# Side chains at the interface of a minibinder and TsaE

The target was the tRNA threonylcarbamoyladenosine biosynthesis protein TsaE from Pseudomonadota: MTADLVWNLADEEATLRAGKALGEVVLAGVIFLEGNLGMGKTTLTRGLIQGLGHRGAVKSPTYTLVEPYLLDGRQIYHFDLYRLSEPEELEYMGIRDYFDQEALCLVEWAERGEGMLPTPDLEIKLEPLEQGRKLSLFAMTAKGRDLLQQLPVSV

The starting design was a 67-residue minibinder: MRRRRRDERRRRRERRIRRLERRLKFLEENMEDYAQRGDEGGLRMYQRLRRLYEKAKKELEEVLAEA

All structures and binding outcomes here came from computer models of the complex, not from measurement.

The site on TsaE joined a loop and strand, running from Y63 to P68, with a helical surface bearing acidic E88 and E89 and the largely nonpolar Y92, M93 and Y98. Two binder helices lay across it. Each binder mutant was compared with the reference, the best design up to that point.

## The helical surface and the neighboring strand

The first mutant combined R to Q at position 19, R to M at 23, Y to F at 34 and L to V at 52. R19 had formed a salt bridge with target E88, R23 and L52 had touched target Y92 and M93 respectively, and Y34 had hydrogen-bonded to the target backbone at T64 and V66. The set was predicted to be harmful. No reliable complex emerged, and although the charge and hydroxyl were plausible losses, neither was isolated.

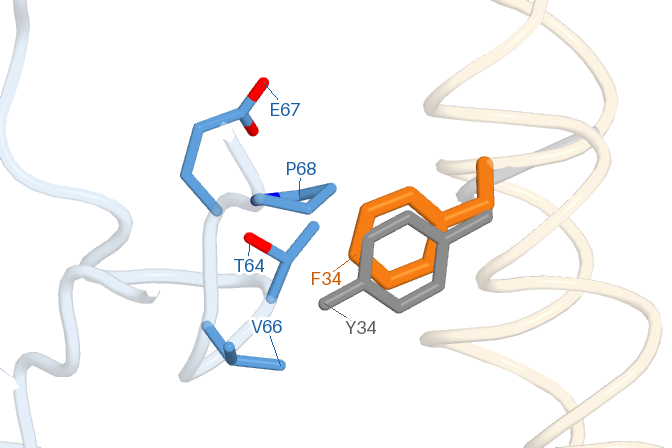
Y to F at position 34, with the old side chain gray, the new one orange and target T64, V66, E67 and P68 blue. The close-ups each come from a single predicted structure, whose polar contacts are dashed; the text follows the consensus of the predictions, so the two can differ.

R to A at position 19, L to K at 27, Y to A at 34 and L to W at 52 altered three of the same residues, plus a leucine that had grazed target Y92. This mutant was less likely to bind, by the model. Its placement was uncertain, perhaps because alanines could not supply the former polar bonds.

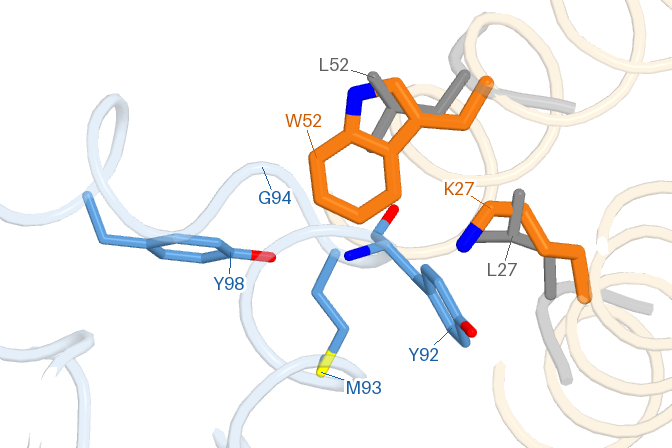
L to W at position 52 and L to K at 27, overlaid on the earlier pose beside target Y92, M93 and Y98.

F to Y at position 26 added a hydroxyl to a ring that had rested against target E89, Y92 and M93. The substitution was computed to be unfavorable and left no dependable pose. The hydroxyl may have been partly buried without a hydrogen-bonding partner.

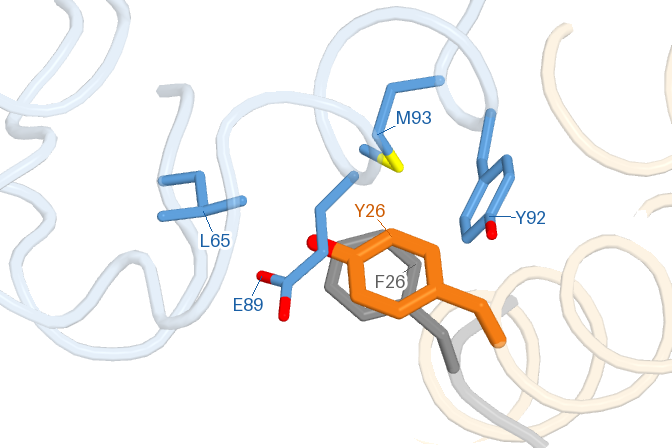
F to Y at position 26, among target L65, E89, Y92 and M93.

The next mutant carried R to P at position 23, F to N at 26, D to S at 33 and R to M at 44. R23 and F26 had shared target Y92, D33 had lacked a steady partner, and R44 had brushed target L70. The combination was predicted to diminish binding. Its contacts were unresolved, but proline could have disturbed the first helix, and asparagine offered little nonpolar surface.

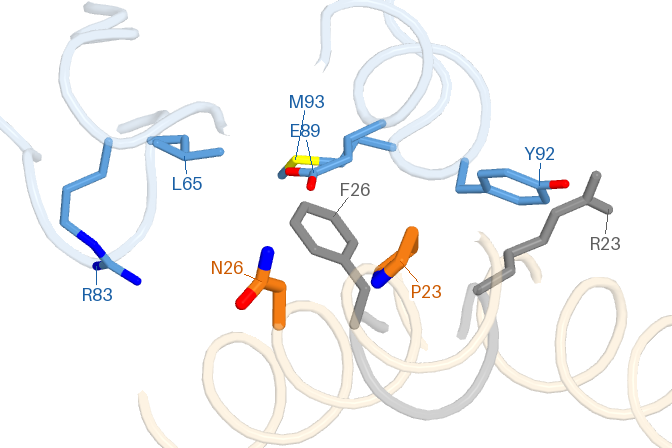
F to N at position 26 and R to P at 23, near target E89, Y92 and M93.

F to M at position 26, D to V at 33, M to P at 45 and L to V at 52 came together. F26 and L52 had both met target M93, while M45 had lain against target V66, P68 and Y98. The model judged binding less likely and found no convincing arrangement. A proline within the second helix was one possible cause.

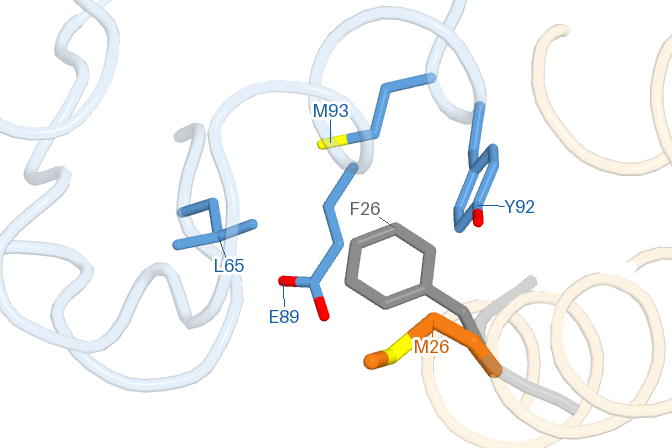
F to M at position 26, superimposed on the earlier pose with target L65, E89, Y92 and M93.

Another mutant joined F to L at position 26, N to F at 30, L to W at 49 and L to E at 52. Besides the two residues against target M93, this replaced N30, which had skimmed target T64, and L49, in slight contact with target M93 and Y98. It was computed to be unfavorable, with no settled pose. A carboxylate beside the target methionine, or the bulk of tryptophan, may have been costly.

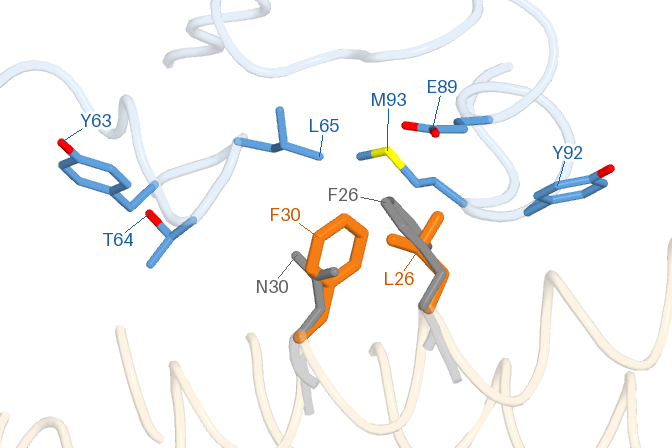
F to L at position 26 and N to F at 30, near target Y63, T64, L65 and M93.

## Around target Y92 and Y98

R to A at position 23 shortened a side chain lying on target Y92, while L to F at 49 enlarged one that had scarcely reached target M93 and Y98. The pair was predicted to boost binding and became the reference. A23 still touched target Y92, binder R22 joined it there, and F49 settled against target M93. Closer nonpolar packing was a likely reason, though the two contributions could not be separated.

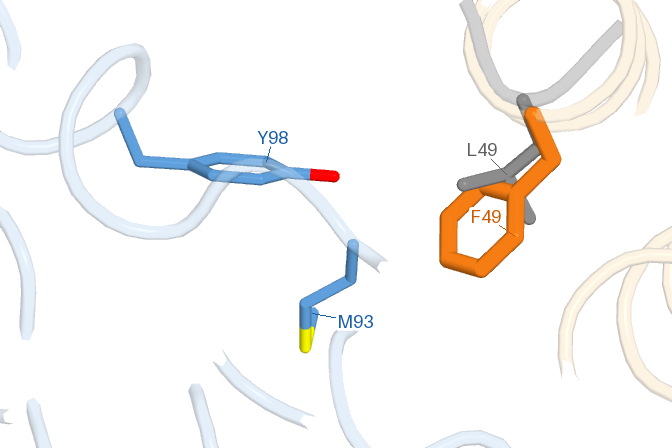
L to F at position 49, beside target M93 and Y98.

R to M at position 48 replaced an arginine hydrogen-bonded to target Y77 and Y98. The substitution was predicted to be harmless but offered no clear gain, and was not kept. Methionine lay against both tyrosines, so packing may have compensated for the lost bonds. Elsewhere, binder N30 and D33 gained hydrogen bonds to target R83 and Y63, while Y34 lost its bond to target V66.

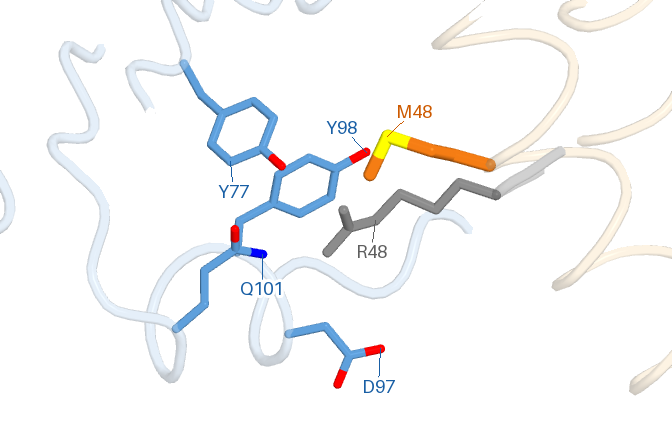
R to M at position 48, with target Y77, D97, Y98 and Q101.

R to W at position 19 changed a residue that, in this reference, only grazed target Y92. It was predicted to be helpful and was carried forward. The tryptophan covered target E91 and Y92 and hydrogen-bonded to E91, suggesting that a broad ring with an NH donor suited this partly acidic edge. Again binder N30 gained a bond to target R83, and Y34 lost one to target V66.

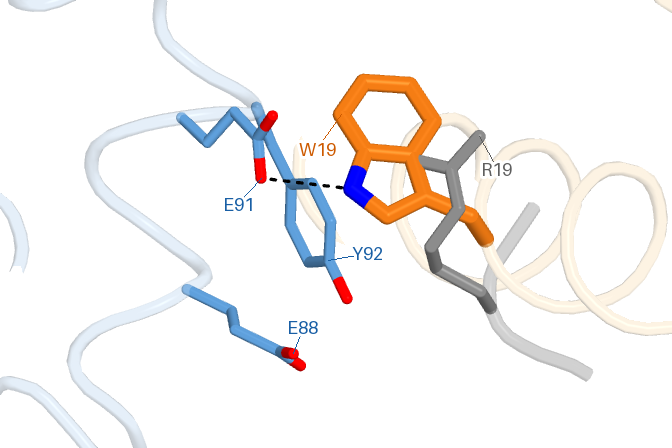
R to W at position 19, beside target E88, E91 and Y92.

## The binder's helical face

A to M at position 23, F to I at 26, Y to Q at 34 and R to N at 37 spanned the first helix. A23 and F26 had touched target Y92, Y34 had bonded to the backbone of target T64, and R37 had paired with target E67. The mutant was far less likely to bind, by the model. It could not be placed reliably, possibly because both halves of the site lost partners together.

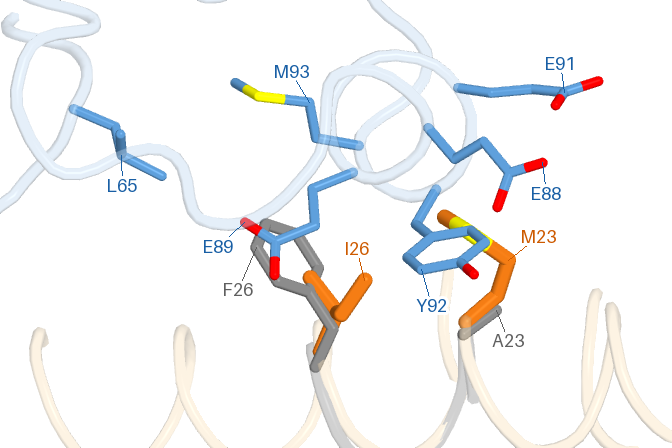
F to I at position 26 and A to M at 23, overlaid on the earlier pose near target E89, Y92 and M93.

Next came R to I at position 22, A to V at 23, L to Y at 27 and D to I at 33. The first three had bordered target Y92, L27 only loosely, and D33 had made no lasting contact. The set was computed to be strongly unfavorable. No trustworthy structure resulted, so crowding around the target tyrosine remained a conjecture.

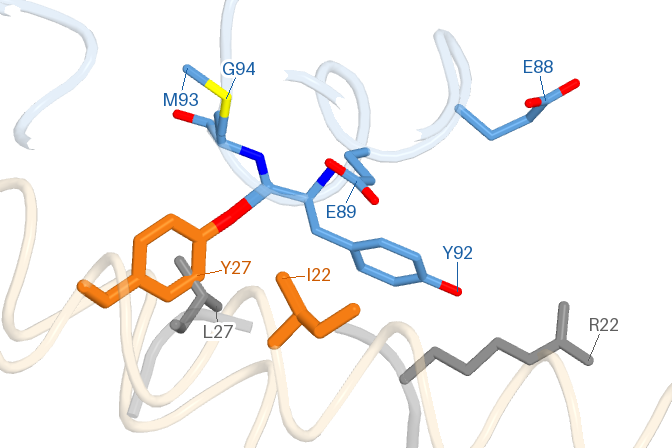
L to Y at position 27 and R to I at 22, near target E89, Y92 and M93.

A to S at position 23 and L to K at 27, both beside target Y92, accompanied R to P at 44 and R to Y at 48. R44 had contacted target P68 and Q75, and R48 had bonded to target Y77 and Y98. Together they were predicted to diminish binding sharply, leaving the pose undefined. Added polarity by the nonpolar patch and a helical proline were both plausible liabilities.

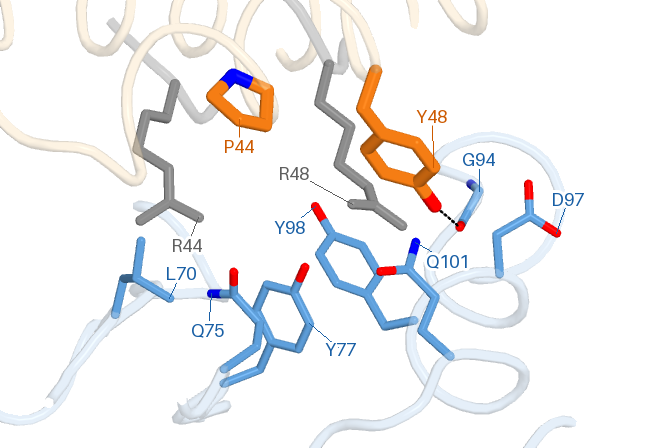
R to Y at position 48 and R to P at 44, with target Q75, Y77 and Y98.

F to L at position 26, L to H at 27, R to L at 48 and F to L at 49 altered three neighbors of target M93 and the arginine bonded to target Y77 and Y98. This was predicted to be very harmful. The model gave no firm contacts, but removing two aromatic rings may have left the center underfilled.

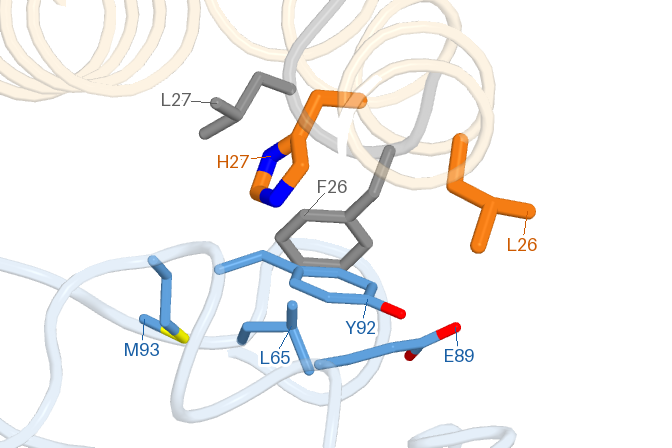
F to L at position 26 and L to H at 27, laid onto the earlier pose by target L65, Y92 and M93.

## The loop around target T64

L to I at position 20, which had no steady partner, was paired with Y to F at 34, whose tyrosine had bonded to the backbone of target T64. Binding became much less likely, by the model, and no clear pose remained. The missing hydroxyl was one suspect, and isoleucine's lower preference for helices another.

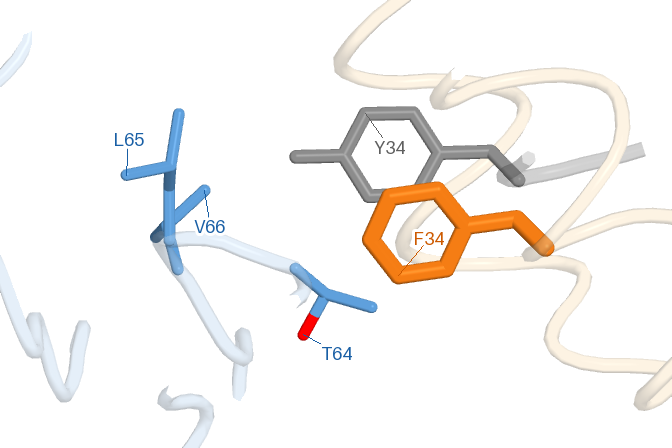
Y to F at position 34, superimposed on the earlier pose with target T64, L65 and V66.

Y to F at position 34 was then made alone, at the same contact with target T64. It was computed to be unfavorable, though less severely. The ring stayed against target T64 without the hydrogen bond, implying that the hydroxyl mattered and that I20 had added to the preceding loss.

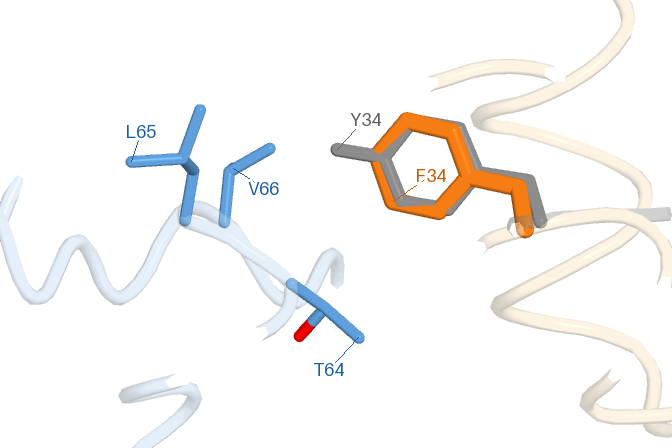
Y to F at position 34, beside target T64, L65 and V66.

A further mutant combined R to N at position 22, F to L at 26, N to F at 30 and G to L at 41. R22 had leaned on target Y92, and F26 on target L65, E89, Y92 and M93. N30 had bonded to target R83, and G41 had hardly reached target E67 and P68. The set was computed to be favorable and became the reference.

The binder shifted. N22 hydrogen-bonded to target E89, L26 met target R83, L84 and M93, F30 nestled among target Y63, T64, L65 and M93, and L41 covered target P68. W19 left target E91 and Y92 for E86, which also formed a salt bridge with binder R18. The new ring may have made up for the smaller residue at 26. L26 and F30 had also appeared in an unfavorable mutant with W49 and E52, so their value probably depended on their surroundings.

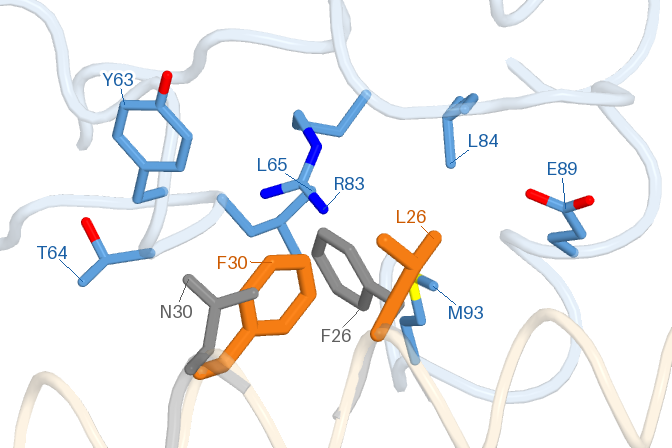
F to L at position 26 and N to F at 30, with the old binder laid onto the new pose near target Y63, L65, R83 and M93.

## Beside target P68 and M93

R to W at position 44 replaced a residue now only brushing target P68. It was predicted to be neutral and was not retained. The tryptophan found no steady partner, suggesting a peripheral position, and binder A56 lost contact with target Y92.

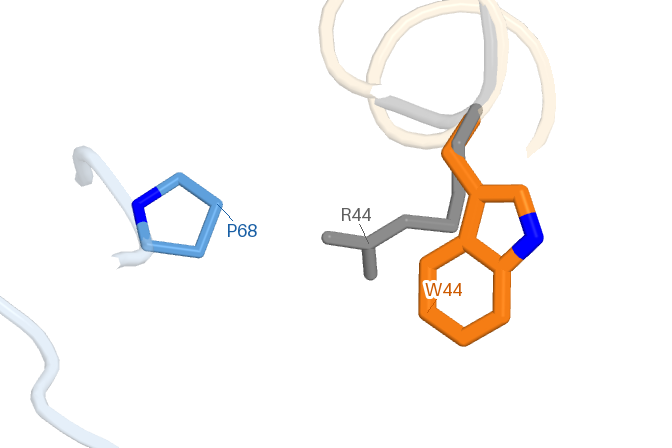
R to W at position 44, near target P68.

L to I at position 20 and L to R at 52 changed one leucine now resting on target Y92 and another on target M93 and G94. The pair was predicted to diminish binding greatly, and no credible complex formed. Burying a charge may have been costly, but I20, present in an earlier large loss, could also have contributed.

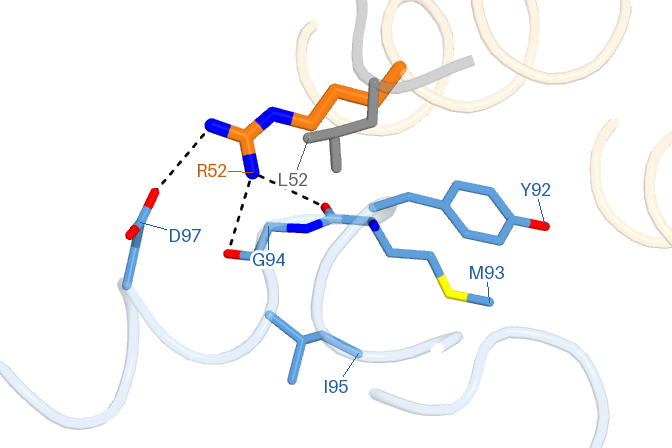
L to R at position 52, beside target Y92, M93, G94 and D97.

## The interface as a whole

The best design, far more likely to bind than the start by the model, was: MRRRRRDERRRRRERRIRWLENALKLLEEFMEDYAQRGDELGLRMYQRFRRLYEKAKKELEEVLAEA

It retained W19, N22, A23, L26, F30, L41 and F49, and its interface was predicted with confidence.

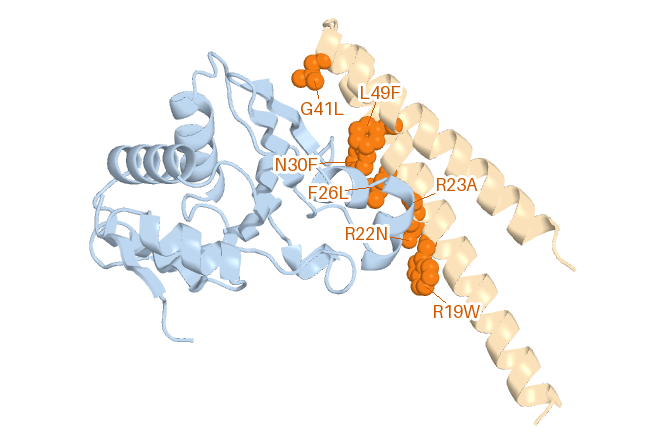
The final complex, with the target pale blue, the binder pale orange and side chains differing from the start as orange spheres.

The predictions favored a nonpolar center, with binder L26, F30, F49 and L52 over target L65 and M93. Binder L20 and the small A23 and A56 surrounded target Y92, while L41 and M45 covered target P68. Several of these arrived in groups, so their individual worth remained uncertain.

Around that center, the models favored matched polar partners: binder R18 and R37 for target E86 and E67, N22 for target E89, and E29 for target R83. Single substitutions most directly supported tryptophan at position 19 and a hydrogen-bonding tyrosine at 34, whereas 44 and 48 each tolerated a replacement. The predictions argued against tyrosine at 26 and, less directly, against helical prolines, isoleucine at 20 and charged side chains at 27 or 52, beside the target's nonpolar patch.